The site on this archaeal 5'-deoxynucleotidase posed a problem of mixed chemistry. Its helices displayed leucine, valine and tyrosine side chains among many glutamates and a few basic residues. A binder had to cover the nonpolar groups without stranding nearby charges away from water.

Target sequence: MNLNNDSLNRDSFLEVLGLKEVDRAGWKRSGLTNVESVADHSWGVAFLAIQICPPNLDRLRLLEMAICHDIAEVRIGDITPHDGVDPEEKVRIETEAMLDMAKGFPKGERMLELYLEYEAGETAEARFLKLCDKLDMAFQSYVYQSRTESDLRNFRKTANRLVVEYGYPDLLDGSID

The starting design, a 66-residue minibinder: NQELVREALTVLRYLEKHNKNKRMRLVAKYSADYLAEENRRTGGDPATIRRARGLLTRGRKIKARQ

Here is the predicted structure of the unmutated complex.
């Protein structure tokens, strides 16, 4: 028996696919226009996971997590630390959006499982996807640097640390230290 | 079905209290609050039960890794 939603809901798909229209807010704050969407970022995370996934990790699970990890942003936008939103309130609205949106999909149960795995950050897959998430942003900052006078090195800070921890010390230029 | 919801809430409240990751403790808190209110409002409709199952399945795995 299908334990997910037994009917397809067009409006649910239309809502989530709107992720293609949600701008990555941090780039706009740095003076960039025509910036990538959150969906573009999610694709980049998935692509990086494909290329650098250690052979002992579950690649399918990583890809599913990458595609789903930011879908709540379609409702709440890409909230950054500079937006002045209470950090706990941000977690509340993200959690509620994810739970509510999952109702509209046949695989909503799995979406919630992946969401919790990513948020707990305890499996090797969840930790590795965090590297891919930050690495996508770091690579994008290199692409964008020629398009702005703003210094984008801060967008690489977390990735610079993580690539050393994962054994890829030369993947980035290390300019943040 | 109400037992599934109760089990999911029990695991989520455990994670809210004991998980080492502050963000996960908050996610567990708000997931539990949402599920409890949804269950009260709907009487445990099929969507509520599916949500409880997803939360319980992963929540148990997270608890077991502590």
């Amino acid at each position: 028996m299908n334990l997910n939603n037994d009917s397809l809901n067009r409006d649910s798909f239309l809502e989530v696919l709107g992720l293609k229209e949600v701008d990555r807010a941090g780039w706009k704050r740095s003076g960039l226009t025509n910036v990538e969407s959150v969906a573009d970022h999610s694709w980049g995370v998935a692509f990086l996971a494909i290329q650098i996934c250690p052979p002992n990790l579950d690649r399918l699970r990583l890809l599913e997590m990458a595609i789903c990890h930011d879908i709540a942003e379609v409702r709440i936008g890409d909230i950054t630390p500079h937006d002045g939103v209470d950090p706990e309130e941000k977690v509340r609205i993200e959690t509620e959006a994810m739970l509510d949106m999952a109702k509209g999909f046949p695989k909503g149960e799995r979406m919630l499982e992946l969401y919790l795995e990513y948020e707990a950050g305890e499996t090797a897959e969840a930790r590795f996807l965090k590297l891919c998430d930050k690495l996508d942003m770091a690579f994008q900052s290199y692409v964008y640097q020629s398009r702005t006078e703003s210094d984008l090195r801060n967008f690489r800070k977390t990735a610079n640390r993580l690539v050393v921890e994962y054994g890829y010390p030369d993947l980035l230029d290390g300019s943040i230290d | 079905n109400q037992e599934l919801v109760r089990e999911a809430l029990t695991v989520l409240r455990y994670l809210e209290k004991h998980n080492k990751n502050k963000r996960m403790r908050l996610v567990a808190k708000y997931s539990a609050d949402y599920l409890a209110e949804e269950n009260r409002r709907t009487g445990g409709d099929p969507a509520t039960i599916r949500r409880a199952r997803g939360l319980l399945t992963r929540g148990r795995k997270i608890k077991a890794r502590q």

The binder met the site mainly through its second and third helices. All complexes described here were modelled, and the binding outcomes were predicted from those models rather than measured.

## Round 1: R58Q

R58Q was predicted to render the binder far more potent than the starting design. In the third helix, the arginine had formed a salt bridge with the target's E117 but also sat near the target's positively charged R61. Glutamine still packed against the target's E113, L116 and E117, and it added a hydrogen bond to the E113 backbone. That bond and relief from repulsion plausibly outweighed the lost bridge. This became the best design so far.

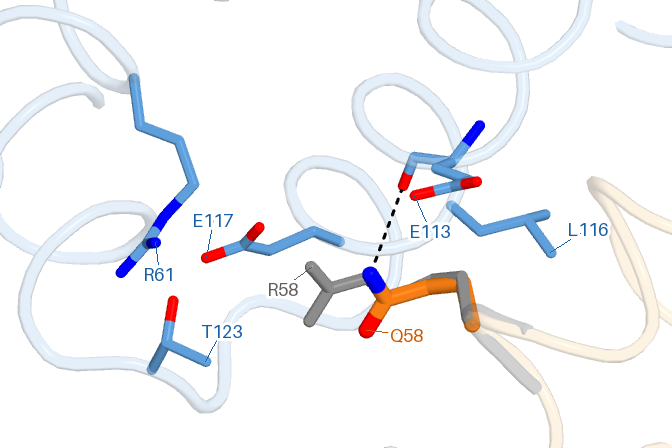
R58Q beside target residues R61, E113, L116 and E117, with the old side chain gray, the new one orange and the target's residues blue. Throughout, dashed lines are the polar contacts of just the one model drawn; the text counts only contacts that most of the models share.

## Round 2: Y34N

After Y34N, predicted affinity was on a par with the best design so far. The tyrosine, in the second helix, had lain across the target's E96, L99 and D100 and hydrogen-bonded to D100. The smaller asparagine reached only L99, suggesting that the ring's other contacts added little on balance. Y34 stayed.

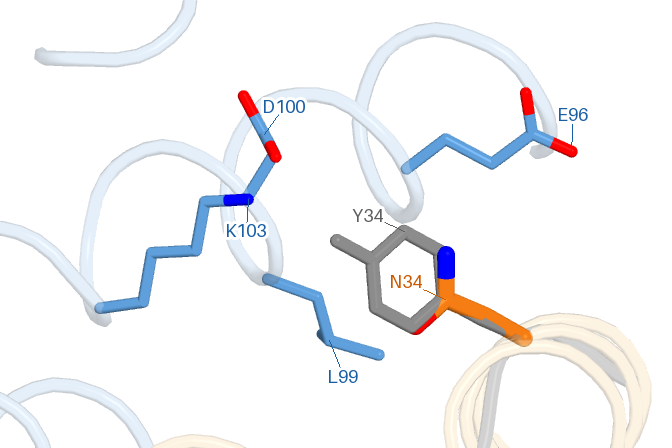
Y34N with target residues E96, L99, D100 and K103.

## Round 3: V27N

For V27N, the computed verdict was strongly unfavorable. The valine had packed from the second helix against the target's Y115 and E119, whereas the variant could not be placed on the target with confidence. An amide in this largely nonpolar spot probably gave up water without finding replacement hydrogen bonds. V27 was retained.

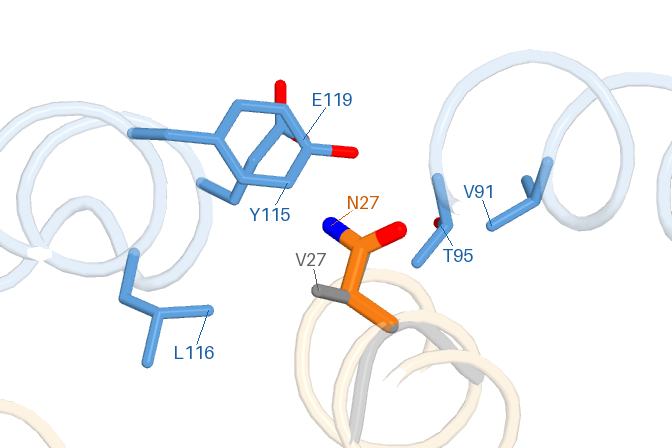
V27N laid onto the earlier design's pose, with target residues V91, T95, Y115, L116 and E119.

## Round 4: R23K

R23K left the binder about as potent, by prediction, as the best design so far. This second-helix arginine had bridged to both E94 and E119 of the target. Lysine kept the E119 bridge and leaned on the target's V91, so one ion pair plus some packing apparently served as well as two pairs. The mutation was not adopted.

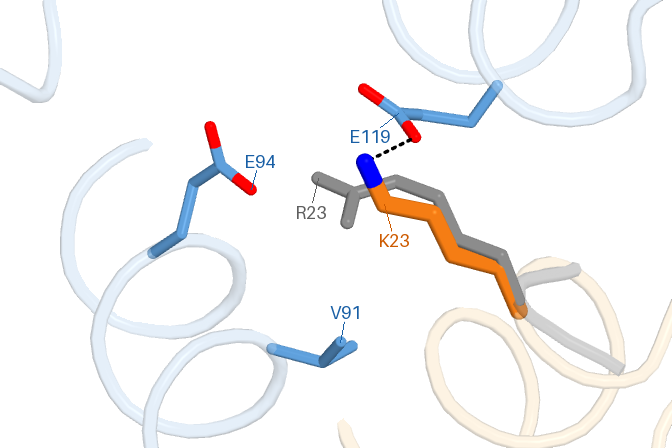
R23K with target residues V91, E94 and E119.

## Round 5: R51Y and Q58R

After R51Y and Q58R, the binder showed a predicted loss in affinity. Tyrosine at 51, in the third helix, preserved the arginine's packing on the target's L99, K103 and L112 and its hydrogen bond to the L99 backbone. Arginine at 58 regained the bridge to the target's E117 but lost the bond to the E113 backbone. Round 1 made that reversal the likelier cause, although the tyrosine's own effect remained unknown. Both were discarded.

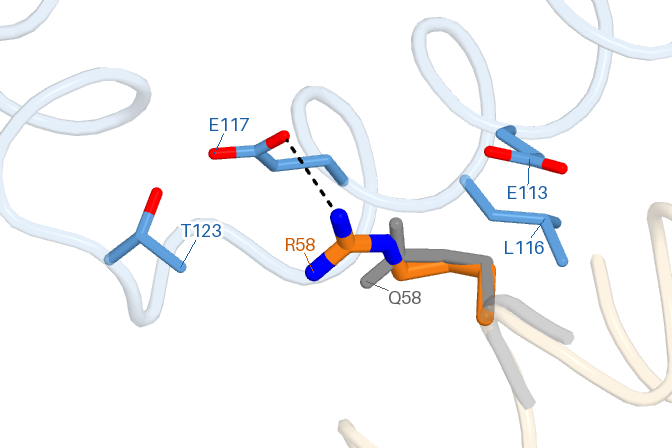
Q58R with target residues E113, L116 and E117.

## Round 6: R23Y and R65M

The modelled verdict on R23Y with R65M was sharply unfavorable, and no reliable complex emerged. Tyrosine could not replace the salt bridges from the binder's R23 to the target's E94 and E119. R65, near the end of the third helix, had merely rested on the target's T123. Losing the charge at 23 seemed the greater disruption, but the mutations were not tested separately. Neither was kept.

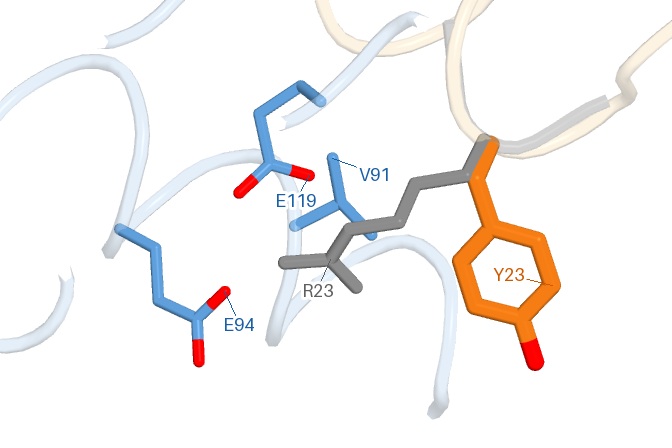
R23Y laid onto the earlier design's pose, with target residues V91, E94 and E119.

## Round 7: N21R and I62H

N21R with I62H was predicted to make the binder far less potent, and its placement became uncertain. The binder's loop residue N21 had hydrogen-bonded to the backbone of the target's E119 and A120, while I62 in the third helix had covered the target's L116 and A120. A long arginine might have disrupted the first contact and a polar histidine the second. The pair was dropped.

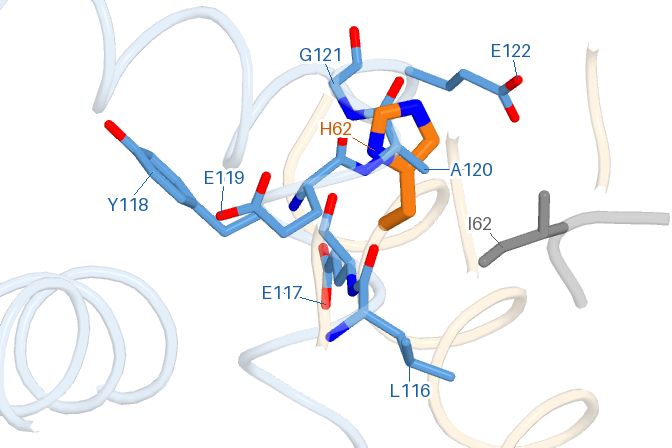
I62H laid onto the earlier design's pose, with target residues L116, E117, A120 and E122.

## Round 8: S31E

After S31E, computed affinity fell far below that of the best design so far. The serine, in the second helix, had only grazed the target's T95, L99 and L116. With glutamate there, the modelling found no convincing arrangement, probably because a larger, charged group was being forced against leucines. The mutation was rejected.

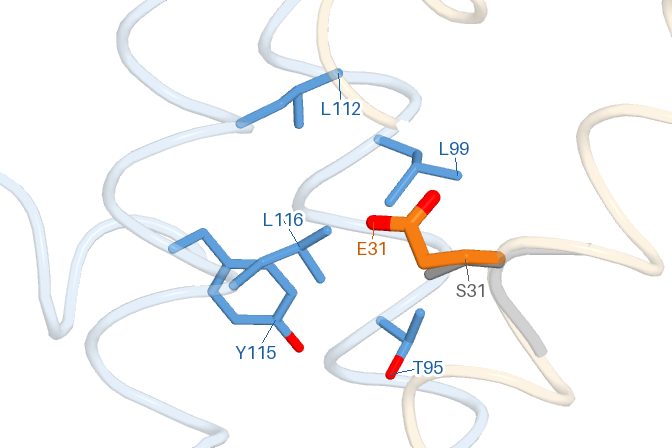
S31E laid onto the earlier design's pose, with target residues T95, L99, L112 and L116.

## Round 9: Y30F and R65I

For Y30F with R65I, the predicted verdict was neutral. Phenylalanine kept the second-helix tyrosine's packing on the target's V91, R92 and T95 and also reached E88, suggesting that the hydroxyl was dispensable. At 65, contact moved from the target's T123 to E122. Neither mutation was carried forward.

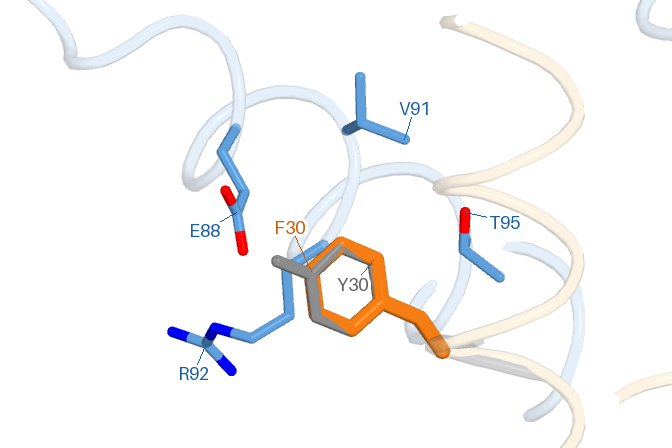
Y30F with target residues E88, V91, R92 and T95.

## Round 10: S31A

S31A was predicted to render the binder more potent than the best design so far. Where serine had made only glancing contact, alanine packed against the target's L99. The binder's L55 also gained contact with the target's L112, although its N19 and N21 each lost a hydrogen bond. Together with S31E, this suggested a tight, greasy spot suited to a small nonpolar side chain. S31A joined R58Q in the best design so far.

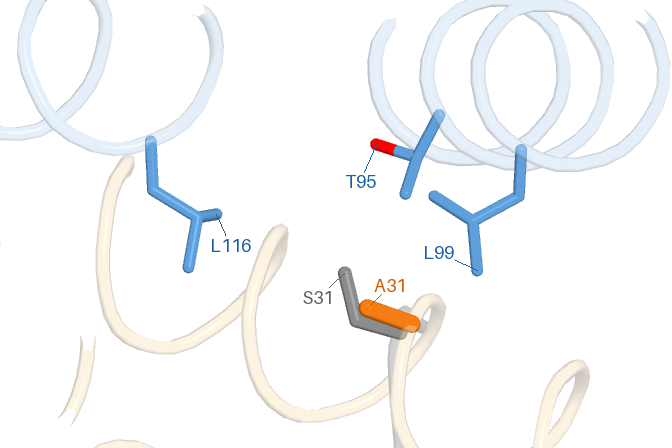
S31A with target residues T95, L99 and L116.

## Round 11: R23K

After R23K, now on the design carrying A31, the model showed parity in affinity. Lysine again gave up the bridge to the target's E94, held the one to E119 and touched V91. Either basic residue seemed adequate here, and arginine stayed.

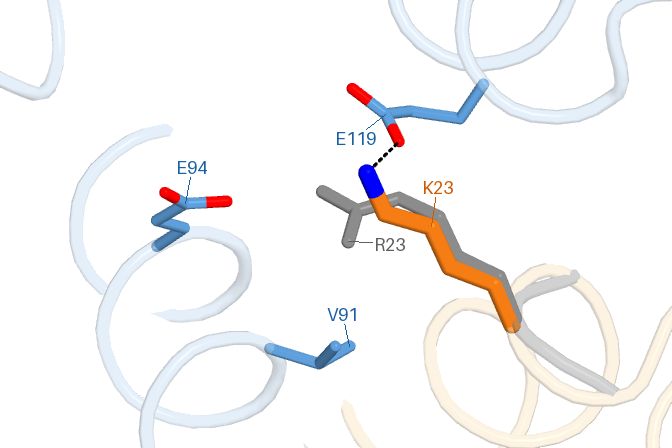
R23K with target residues V91, E94 and E119.

## Round 12: R50H and R53P

The computed verdict on R50H with R53P was heavily unfavorable, with no trustworthy pose. From the third helix, R50 had formed a salt bridge with the target's D6 and a hydrogen bond to its K103 backbone, while R53 had paired with the target's E109. Histidine is mostly uncharged, and proline lacks the backbone hydrogen that helices rely on, so lost ion pairs or a distorted helix could have been responsible. Both were set aside.

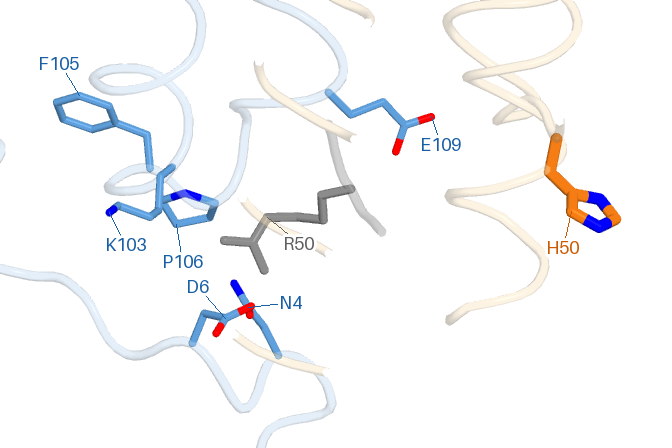
R50H laid onto the earlier design's pose, with target residues D6, K103 and E109.

## Round 13: R50K

R50K left predicted potency about equal to that of the best design so far. Lysine lost the arginine's links to the target's D6 and K103 and rested against E109 instead. Those links therefore looked expendable, which cast more suspicion on proline in round 12 without clearing histidine. R50 remained.

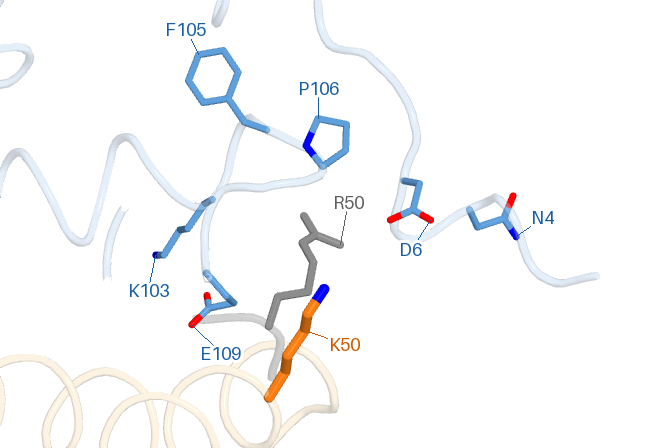
R50K with target residues D6, K103 and E109.

## Round 14: I62H

After I62H alone, the binder showed a computed loss in affinity. Histidine hydrogen-bonded to the target's E122 but abandoned the isoleucine's packing on L116 and A120, and the binder's V27 and A31 lost contacts too. The new bond apparently did not repay the lost nonpolar cover. The decline was smaller than in round 7, hinting that N21R had also contributed there, though the parent designs differed. I62 was kept.

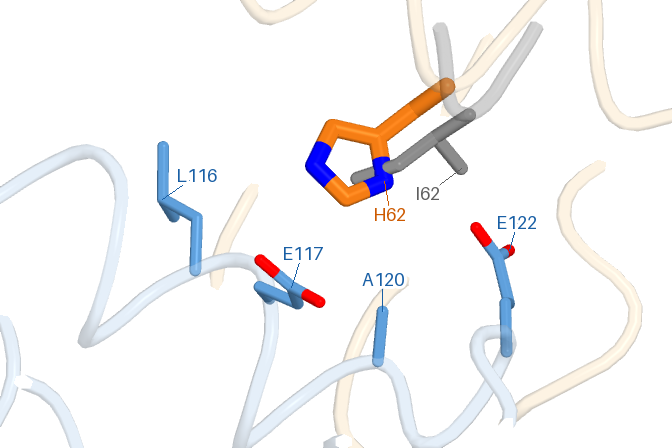
I62H with target residues L116, E117, A120 and E122.

## Round 15: E38F

For E38F, the predicted verdict was strongly unfavorable, and the binder no longer settled into a credible pose. This second-helix glutamate only brushed the target's K103, so its contacts did not explain so large a decline. It had formed a salt bridge with K103 in several other models, however, and a bulky, uncharged ring may have suited that neighborhood poorly. E38 stayed.

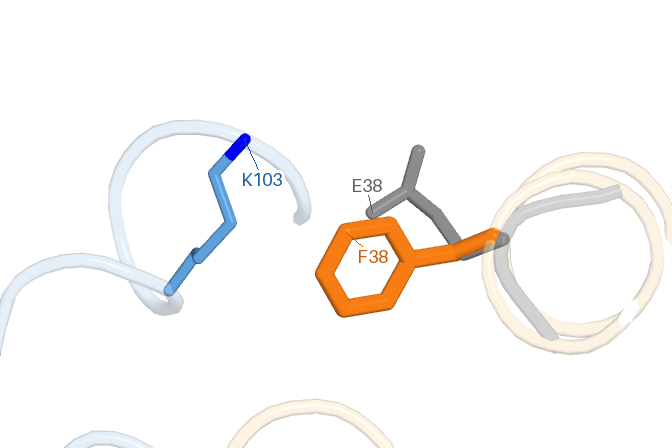
E38F laid onto the earlier design's pose, with target residue K103.

## Round 16: R41E

R41E was predicted to leave the binder about as potent as the best design so far. The second-helix arginine had sat near the like charge of the target's K103. Glutamate made no lasting contact with the target, although the binder's E38 now bridged to K103. Removing a repulsion was evidently not enough here, and the mutation was not retained.

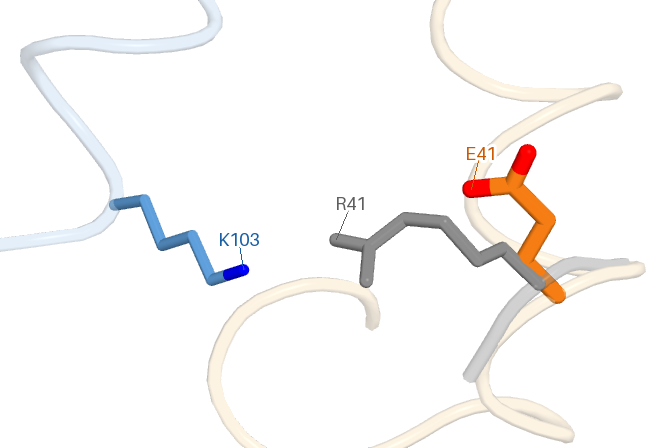
R41E with target residue K103.

## Round 17: R51M and R65N

After R51M and R65N, the binder showed a predicted gain in affinity over the best design so far. Methionine lost the arginine's hydrogen bond to the target's L99 backbone but packed against L99, K103 and L112. At 65, a salt bridge with the target's E122 gave way to a faint touch, while the binder's N19 regained its hydrogen bond to E122 and E38 paired with K103. A flexible, uncharged chain plausibly suited two leucines and a lysine, but neither mutation could be credited alone. Both were kept.

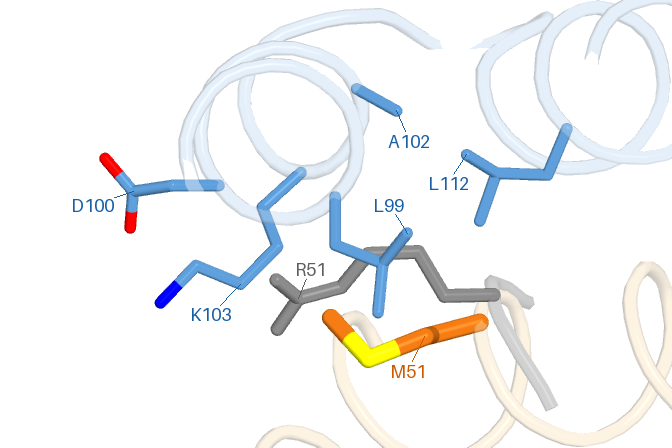
R51M with target residues L99, A102, K103 and L112.

## What the target wanted

The best design overall carried S31A, R51M, R58Q and R65N. It had a confidently modelled interface and was predicted to bind far better than the start.

Final sequence: NQELVREALTVLRYLEKHNKNKRMRLVAKYAADYLAEENRRTGGDPATIRMARGLLTQGRKIKANQ

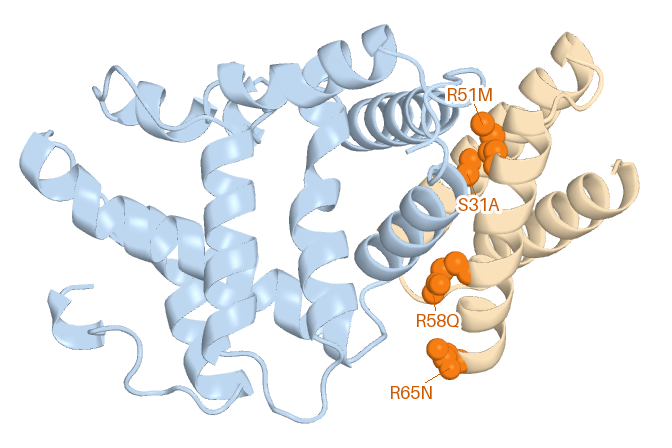
The final complex, with the target pale blue, the binder pale orange and side chains that differ from the start shown as orange spheres.

The predictions favored nonpolar cover for the target's V91, L99, L112, Y115, L116 and A120. On the binder, that meant valine at 27, a small alanine at 31, either aromatic ring tried at 30 and isoleucine at 62, alongside the untested M24, L26 and L55. Methionine at 51 was favored in company with asparagine at 65.

Around that core, the predictions favored arginine or lysine at binder position 23 facing the target's E119, glutamate at 38 near its K103, and neutral glutamine at 58 near its E113 and R61. Positions 34, 41 and 50 each tolerated a substitution. The models argued against polar replacements at 27 and 62, a large charged residue at 31 and an aromatic ring at 38. Less certainly, since these came in pairs, they also argued against arginine at 21, tyrosine at 23 and proline at 53.